Design notes: a helical minibinder against a TerB family tellurite resistance protein

The target is a TerB family tellurite resistance protein from a Myxococcales bacterium; the sequence may be one domain of it.

Target sequence: MSRKPPSTSTIQQPMTDEDRVDLGAIAFVFLACSELTDCDLSSAEMGAIVSRIHTWLPVGDEPAVERALRAAVAEYEALETAEARLDQLGAHAARLRARLNHEQRTRIITDLITIAEADGRVLDAERGFIEAAARTFEVDLCACDPRASDPRACS
Starting binder, 86 residues: MKKLLKEIRKLIKKLLKLSKKVDDDPEFEKEIKEAEKRLKKYEEEVEKAEDDDDFIFAAAIFSLAIVKYIIIRWRRIRKNLKKINQ

Predicted structure:
């Protein structure tokens, strides 16, 4: 036999594929933006990547975060050239842009900034990628800057 | 846009080959100046190509970011070499 149902059987509304955040695509974007600008991904950057992916899921789903990151690493490594990796980054970014609303796309950019700052290194190497991501996602980079001249006027 | 992306990729390969040896050779400065000129040209071409495939457009944008990063890194290395030689 068969299944062991929980003691409180709650009706769960099934999520459609259209409702689910594509953690694999998010993980790939975070990983690729870090790897293409730095040959050695630091422990601090990897930890930040894990932490930011976790914020895209309900609390307590560590296995989903690990699966998404492991899949992204495998996909990145299977792509043997920088050209193939950039093509796949573009594909994931375009797919995310089509599915995420503006607030979620802004959150991706904020996450990329957080990851880039994780080891306290100079951001020039990663700034170009964050600018490229913001352009792709149609996000105003000034909205992510805490020094914006009038944040209440922007709302 | 596919042809432009191919040109950007060729530039990346050329710049990455320069990373094998770094010295204060005027030929390396000439190569970096040419790359800066091409980067500006490609950025203008991408701005004009708004009706292309979203996938190809995104790939071009990220590829240009790689070019910009490599150029910035080379400028920083050269600046540091001038300091050491003084």
């Amino acid at each position: 036999m068969s299944r062991k149902p929980p003691s409180t059987s709650t009706i769960q509304q099934p999520m459609t594929d259209e409702d689910r955040v594509d953690l694999g695509a998010i993980a790939f974007v975070f990983l690729a933006c870090s790897e293409l600008t730095d040959c050695d991904l630091s422990s601090a950057e990897m930890g930040a990547i894990v932490s930011r992916i976790h914020t895209w899921l309900p609390v307590g789903d560590e296995p989903a975060v690990e699966r998404a990151l492991r899949a992204a690493v495998a996909e990145y490594e299977a792509l043997e050239t920088a050209e193939a990796r950039l093509d796949q980054l573009g594909a994931h970014a375009a797919r995310l842009r089509a599915r995420l609303n503006h607030e979620q796309r802004t959150r991706i950019i904020t996450d990329l900034i957080t990851i880039a700052e994780a080891d306290g290194r100079v951001l020039d190497a990663e700034r170009g990628f964050i600018e490229a991501a913001a352009r792709t996602f149609e996000v105003d980079l000034c909205a992510c800057d805490p020094r914006a001249s009038d944040p209440r006027a922007c709302s | 846009m596919k042809k432009l992306l191919k040109e950007i990729r060729k530039l990346i390969k050329k710049l990455l080959k320069l990373s094998k040896k770094v010295d204060d050779d005027p030929e390396f400065e000439k190569e970096i100046k040419e790359a800066e000129k091409r980067l500006k040209k490609y950025e203008e071409e991408v701005e004009k190509a708004e009706d292309d495939d979203d996938f190809i457009f995104a790939a071009a944008i990220f590829s240009l970011a790689i070019v910009k990063y490599i150029i910035i890194r080379w400028r920083r290395i050269r600046k540091n070499l001038k300091k050491i030689n003084q």

The site lies mostly on target helices. Its greasy part includes L36, L86, L89 and F129, with small residues such as G90, A91, A93, A94, A132 and A133 between them. Charged residues are also present: E83, D87 and D124 are acidic, R97 and R135 basic. T37 and T136 add polar groups. Nothing here was tested at the bench: the structures and the effects on binding are all model predictions. The starting binder had no trustworthy predicted placement on the target, so its own contacts could not be read.

Design 1. On this prediction, I12V + I66V would make binding stronger than in the starting binder. Position 12 is on the binder's first helix and position 66 on its third. In the new model V12 lightly touched target L86, while V66 sat firmly against L86 and F129. Valine is slightly smaller than isoleucine but just as greasy, so it probably suits this nonpolar surface. With no reliable earlier pose, the gain could not be traced to particular contacts or divided between the two mutations. Both were carried forward, and this design became the incumbent.

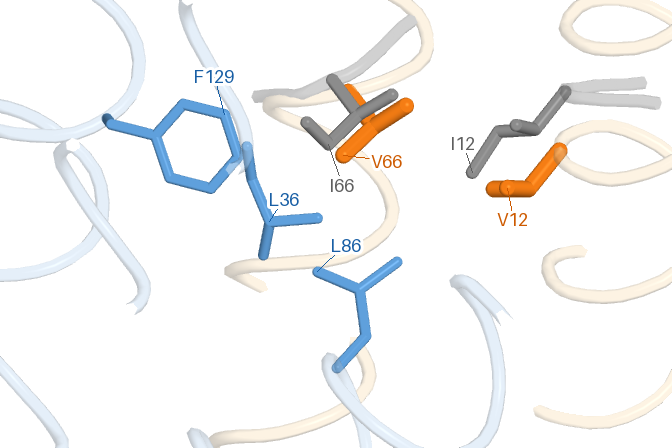
Close-up of I12V and I66V with target residues L36, L86 and F129; the old side chains are gray, the new ones orange and the target's residues blue. Each close-up shows one of several predicted models, with close polar atoms joined by dashes; the text goes by what most predictions agree on, which may be fewer bonds.

Design 2. Judged against the incumbent, the D54E + K68D variant's predicted hold on the target was looser. Both positions are on the third helix. In the incumbent, D54 formed a salt bridge with target R97, and K68 came lightly within reach of target E131. The variant had no dependable pose, so the fate of those contacts is unknown. K68D puts a negative charge where a positive one had faced E131, which may have contributed. D54E keeps its charge on a longer side chain, and its share of the loss could not be separated. The incumbent stayed.

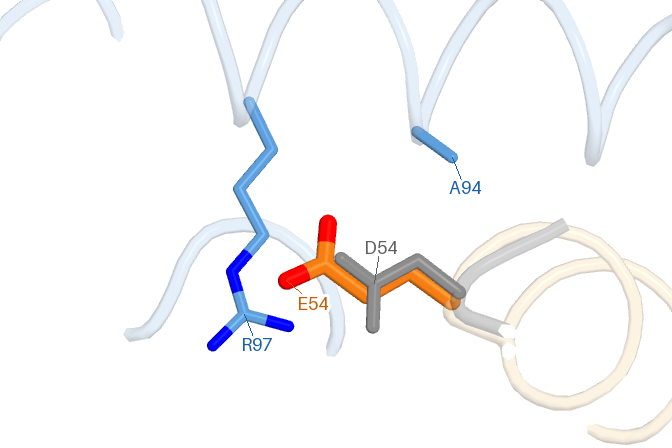
Close-up of D54E with target residues A94 and R97.

Design 3. In the A59G + I72L variant, the modelled bond with the target was weaker than in the incumbent. On the third helix, A59 made slight contact with target L86, D87 and G90; G59 kept only L86 and G90. Further along, I72 had rested against target D124, and L72 had no lasting contact. Glycine has no side chain beyond a hydrogen, so some lost contact at 59 is unsurprising. The contact lost at 72 may matter as well, and the pair does not show which change cost more. Neither mutation was kept.

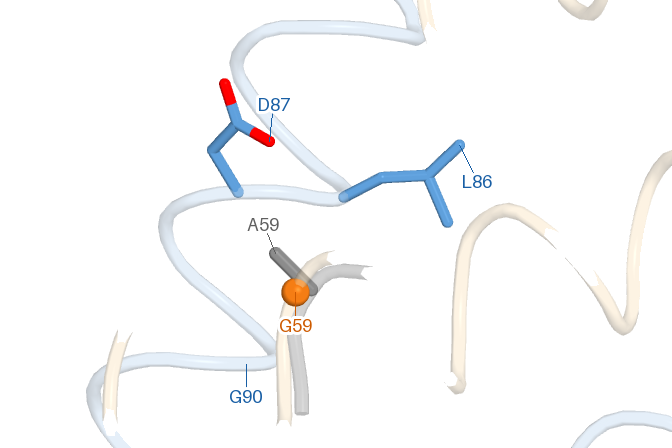
Close-up of A59G with target residues L86, D87 and G90.

Design 4. On this prediction, F55E + Y69V would make binding stronger. Both positions are on the third helix. F55 had lain against target A91, and E55 still did. Y69 had hydrogen-bonded to the backbone of target T37 while resting on A125; V69 gave up that bond but touched both T37 and A125. Elsewhere, the binder's R73 gained a hydrogen bond to the T37 backbone. That new bond may have made up for the one lost with the tyrosine, though the two mutations' effects remain unseparated. Both were carried forward in the new incumbent.

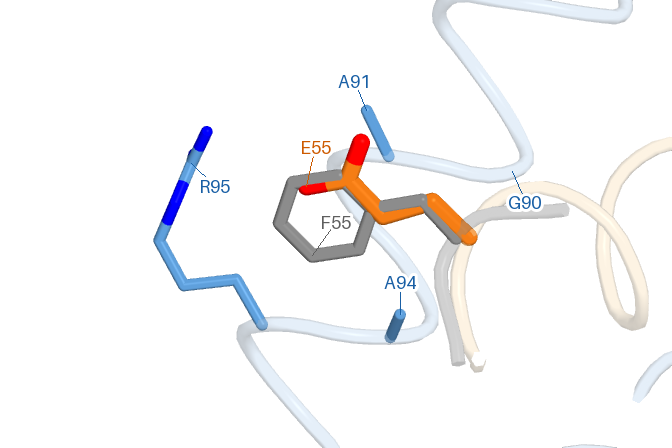
Close-up of F55E with target residues G90, A91, A94 and R95.

Design 5. Judged against the incumbent, the L16V + I70L variant's predicted hold on the target was firmer. Position 16, on the first helix, made only light contact with target A82, and did so equally as leucine or valine. Position 70, on the third helix, had no lasting target contact before or after. The visible gain was at unchanged V66, which now also lay against target L36. Contacts at the mutated positions therefore do not explain the improvement; a small shift of the binder is possible, but unproven. Both mutations joined the incumbent.

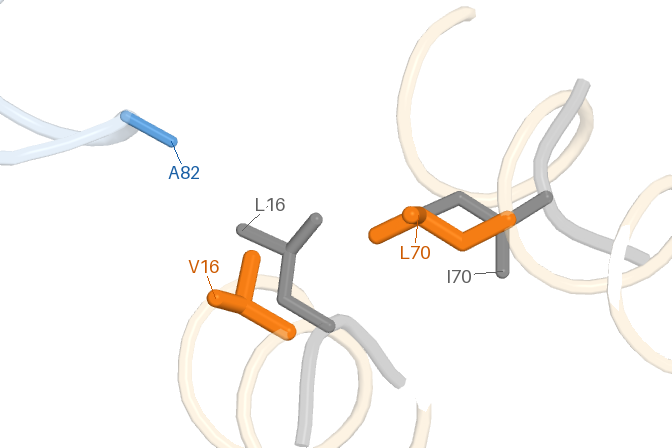
Close-up of L16V and I70L with target residue A82.

Design 6. In the A65R + R76K variant, the modelled bond with the target was much weaker than in the incumbent. A65, on the third helix, had sat against target F129, while R76, nearer the end of that helix, had no lasting target contact. The variant gave no dependable pose, so its replacement contacts are unknown. Arginine is far larger than alanine and carries a charge, which may suit the close, greasy contact with F129 poorly. R76K keeps the positive charge, and its part in the fall could not be isolated. The incumbent was unchanged.

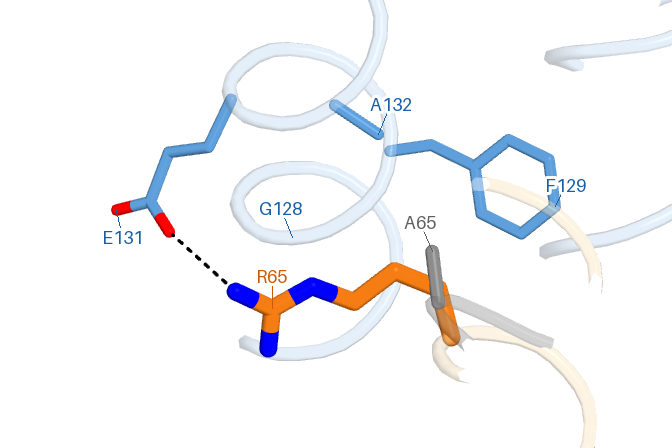
Close-up of A65R with target residues G128, F129, E131 and A132.

Design 7. On this prediction, F62L would make binding no different, or nearly so. F62 is on the third helix, where it touched target L89, A93, F129, A132, A133 and T136. L62 kept L89, F129, A132 and A133 but lost A93 and T136. The hydrogen bond from binder R73 to the T37 backbone also disappeared. Leucine is still large and greasy, which may be why the design held its level despite the narrower contact. F62 remained in the incumbent.

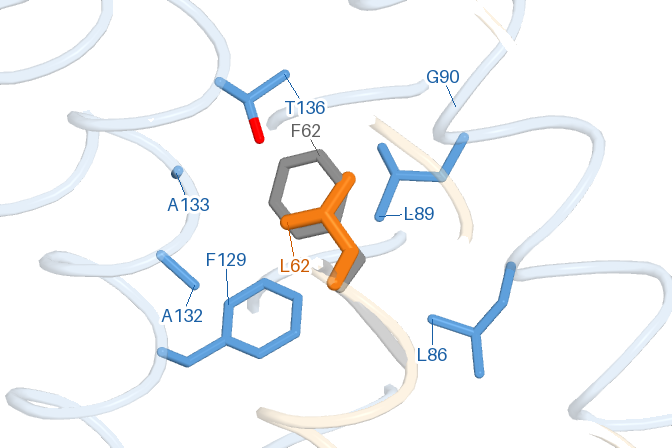
Close-up of F62L with target residues L86, L89, G90, F129, A132, A133 and T136.

Design 8. Judged against the incumbent, the F62V + I72A variant's predicted hold on the target was far looser. F62 had its broad set of contacts from L89 to T136, and I72 lay against target D124. With both side chains cut down, no reliable pose emerged. Valine and alanine offer less nonpolar surface than the residues they replaced, which could account for some of the loss. The result does not show how much came from either position. The incumbent kept F62 and I72.

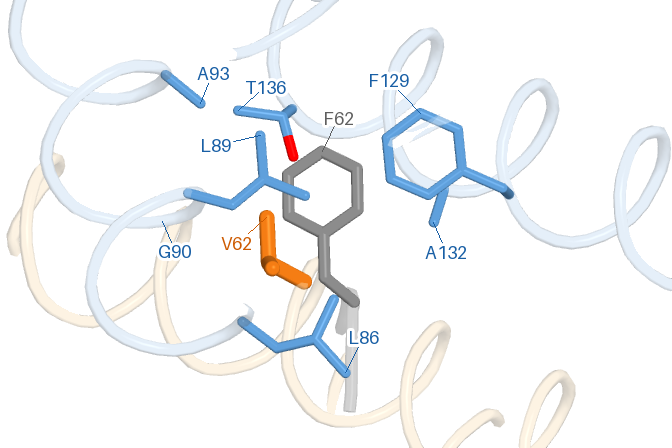
Close-up of F62V with target residues L86, L89, G90, A93, F129, A132 and T136.

Design 9. In the A58V + R76K variant, the modelled bond with the target was much weaker than in the incumbent. A58 sits on the third helix against target G90. V58 kept G90 and added A94 and T136, while position 76 had no lasting target contact as either arginine or lysine. More contacts at 58 thus accompanied a worse result. Valine's extra bulk may have been hard to fit there, but the contact pattern alone does not explain so large a drop. Neither mutation was kept.

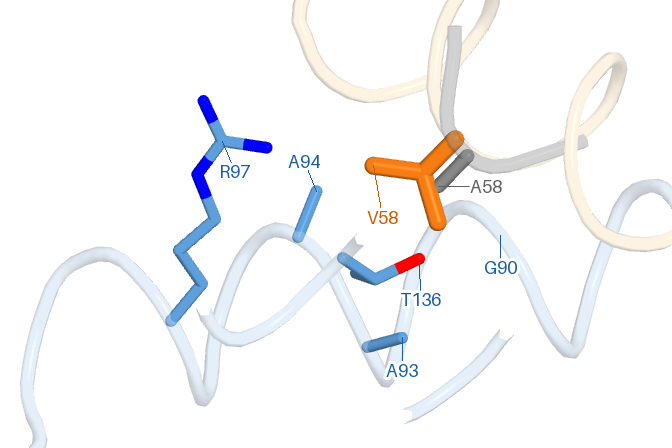
Close-up of A58V with target residues G90, A93, A94, R97 and T136.

Design 10. On this prediction, A58V alone would make binding weaker. V58 again held G90 and gained T136, this time without A94. Here the loss belongs to A58V itself, and it is consistent with the larger side chain crowding the helix against the target. The fall was smaller than when R76K was also present, so R76K seemed to add a cost in that pairing, although contacts at position 76 gave no reason for it. A58 stayed in the incumbent.

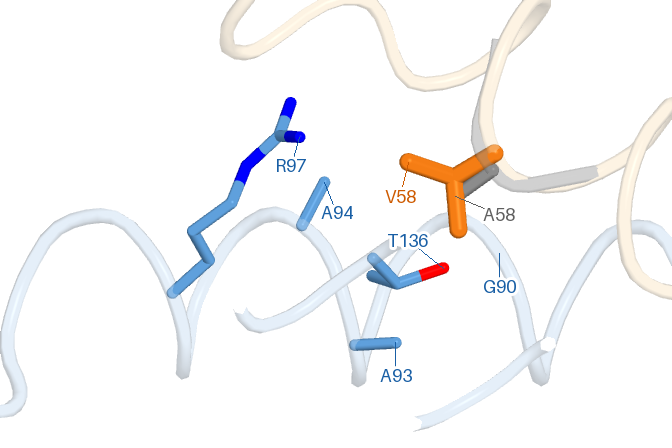
Close-up of A58V as a single mutation, with target residues G90, A93, A94, R97 and T136.

Design 11. Judged against the incumbent, the A58V + A65R variant's predicted hold on the target was much looser. Both mutations enlarge small third-helix residues that face the target, A58 against G90 and A65 against F129. The combination had no trustworthy pose, so neither new side chain's contacts could be read. Added bulk at two close-packed places is a plausible cause, with A58V already unfavorable by itself in the predictions. The incumbent kept both alanines.

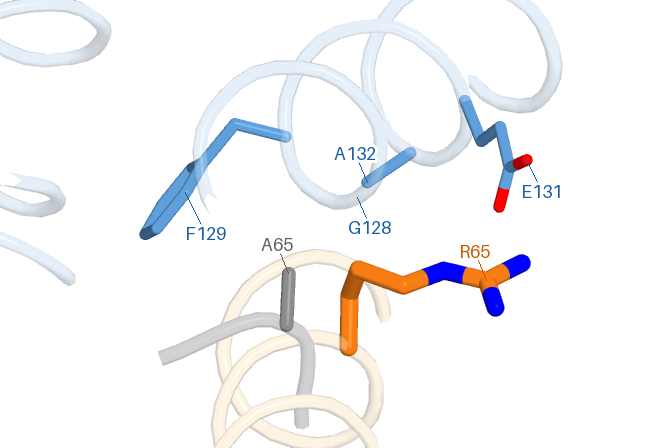
Close-up of A65R with target residues G128, F129, E131 and A132.

Design 12. In the R9Q variant, the modelled bond with the target was stronger than in the incumbent. R9, on the first helix, had rested on target E83 and formed a salt bridge with D87. Q9 stayed against E83, added a hydrogen bond to that residue's backbone, and replaced the salt bridge with a hydrogen bond to D87. Glutamine is polar but uncharged, so the predicted gain may reflect two hydrogen bonds serving better here than one charge pair. As the only change, R9Q accounts for the improvement, and it was carried forward in a new incumbent.

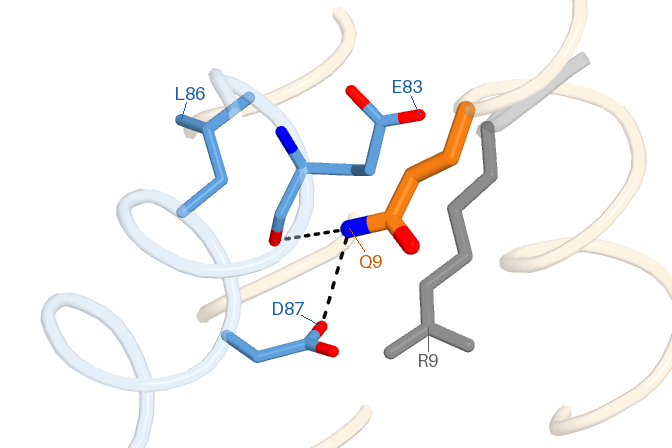
Close-up of R9Q with target residues E83, L86 and D87.

Design 13. On this prediction, A65R + K82E would make binding much weaker. This time the pose was readable. R65 stayed against target F129, reached G128, hydrogen-bonded to the G128 backbone and formed a salt bridge with E131. K82, near the end of the third helix, had no lasting target contact, nor did E82. Meanwhile F62 lost A93 and V69 lost T37. The large arginine may have gained its polar contacts at the expense of the greasy fit nearby, though K82E's share is unknown. The incumbent stood.

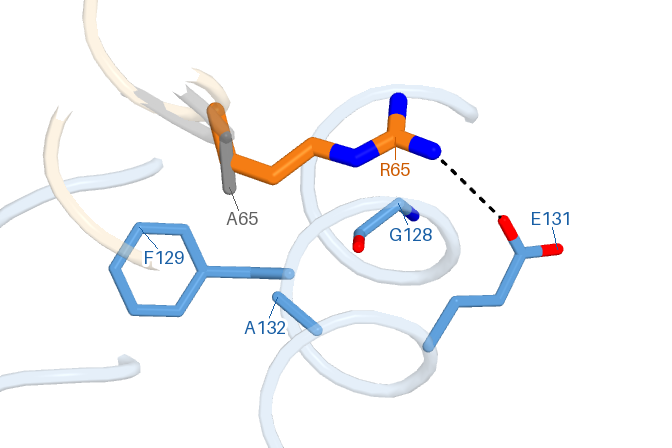
Close-up of A65R with target residues G128, F129, E131 and A132.

Design 14. Judged against the incumbent, the A65R + K83A variant's predicted hold on the target was much looser. A65 had rested on target F129, while K83, close to the binder's end, had no lasting target contact. No dependable pose was obtained for the variant. The size and charge of R65 are again a reasonable suspect, but K83A came with it and its effect could not be separated. Neither mutation was kept.

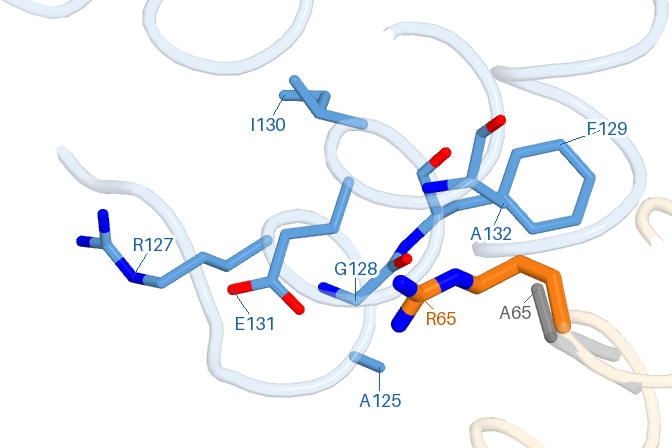
Close-up of A65R, with the variant laid onto the earlier design's pose, and target residues A125, R127, G128, F129, I130, E131 and A132.

Design 15. In the A59G + R76K variant, the modelled bond with the target was weaker than in the incumbent. G59 kept light contact with target L86 and G90 but lost D87. R76 had lightly touched target L123, and K76 had no lasting contact. Both losses were small and fit the direction of the result, perhaps because glycine offers less surface than alanine. The pair leaves their separate costs open. The incumbent remained as it was.

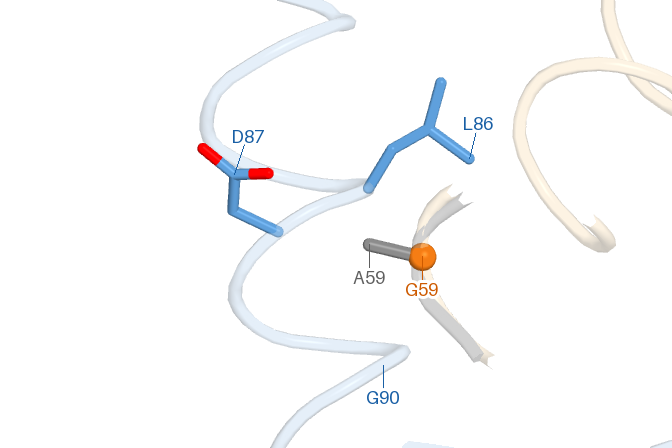
Close-up of A59G with target residues L86, D87 and G90.

The best design overall was therefore Design 12, carrying R9Q, I12V, L16V, F55E, I66V, Y69V and I70L. It was predicted to bind far better than the starting binder, with a confident modelled interface.

Final binder: MKKLLKEIQKLVKKLVKLSKKVDDDPEFEKEIKEAEKRLKKYEEEVEKAEDDDDEIFAAAIFSLAVVKVLIIRWRRIRKNLKKINQ

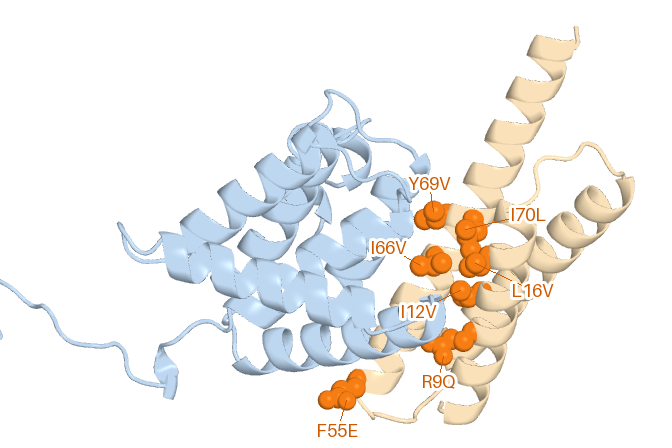
The whole final complex, with the target pale blue, the binder pale orange and the side chains that differ from the start shown as orange spheres.

What this target wants, as far as the predictions go, is a third helix with a greasy, closely fitted face and polar contacts around it. At the center, F62 spans L89, A93, F129, A132, A133 and T136. Leucine served about equally well there, whereas valine appeared only in a much weaker pair with I72A. V66 covers L36, L86 and F129, V12 meets L86, and I61 rests on A132 and R135. V69 lies against T37 and A125.

The predictions favor small side chains where the helix comes close. Position 58 should stay alanine, since valine alone weakened the modelled binding despite extra contacts. Alanine is also the safer choice at 65: arginine was much worse in all four pairings, though never tried alone. At 59, glycine accompanied a loss both times, so alanine looks preferable there, with the same caution.

Polar side chains do best with a definite partner. Q9 bonds to E83 and D87, and its advantage over arginine was isolated. D54 and E47 form salt bridges with R97 and R135, while R73 reaches the T37 backbone. E55 is acceptable beside A91 and A94. Keeping D54, K68, I72 and R76 is prudent, but the evidence against changing them comes only from combinations. Above all, the predictions warn against counting contacts as gains in themselves: V58 and R65 both made new ones in designs that were expected to bind less well.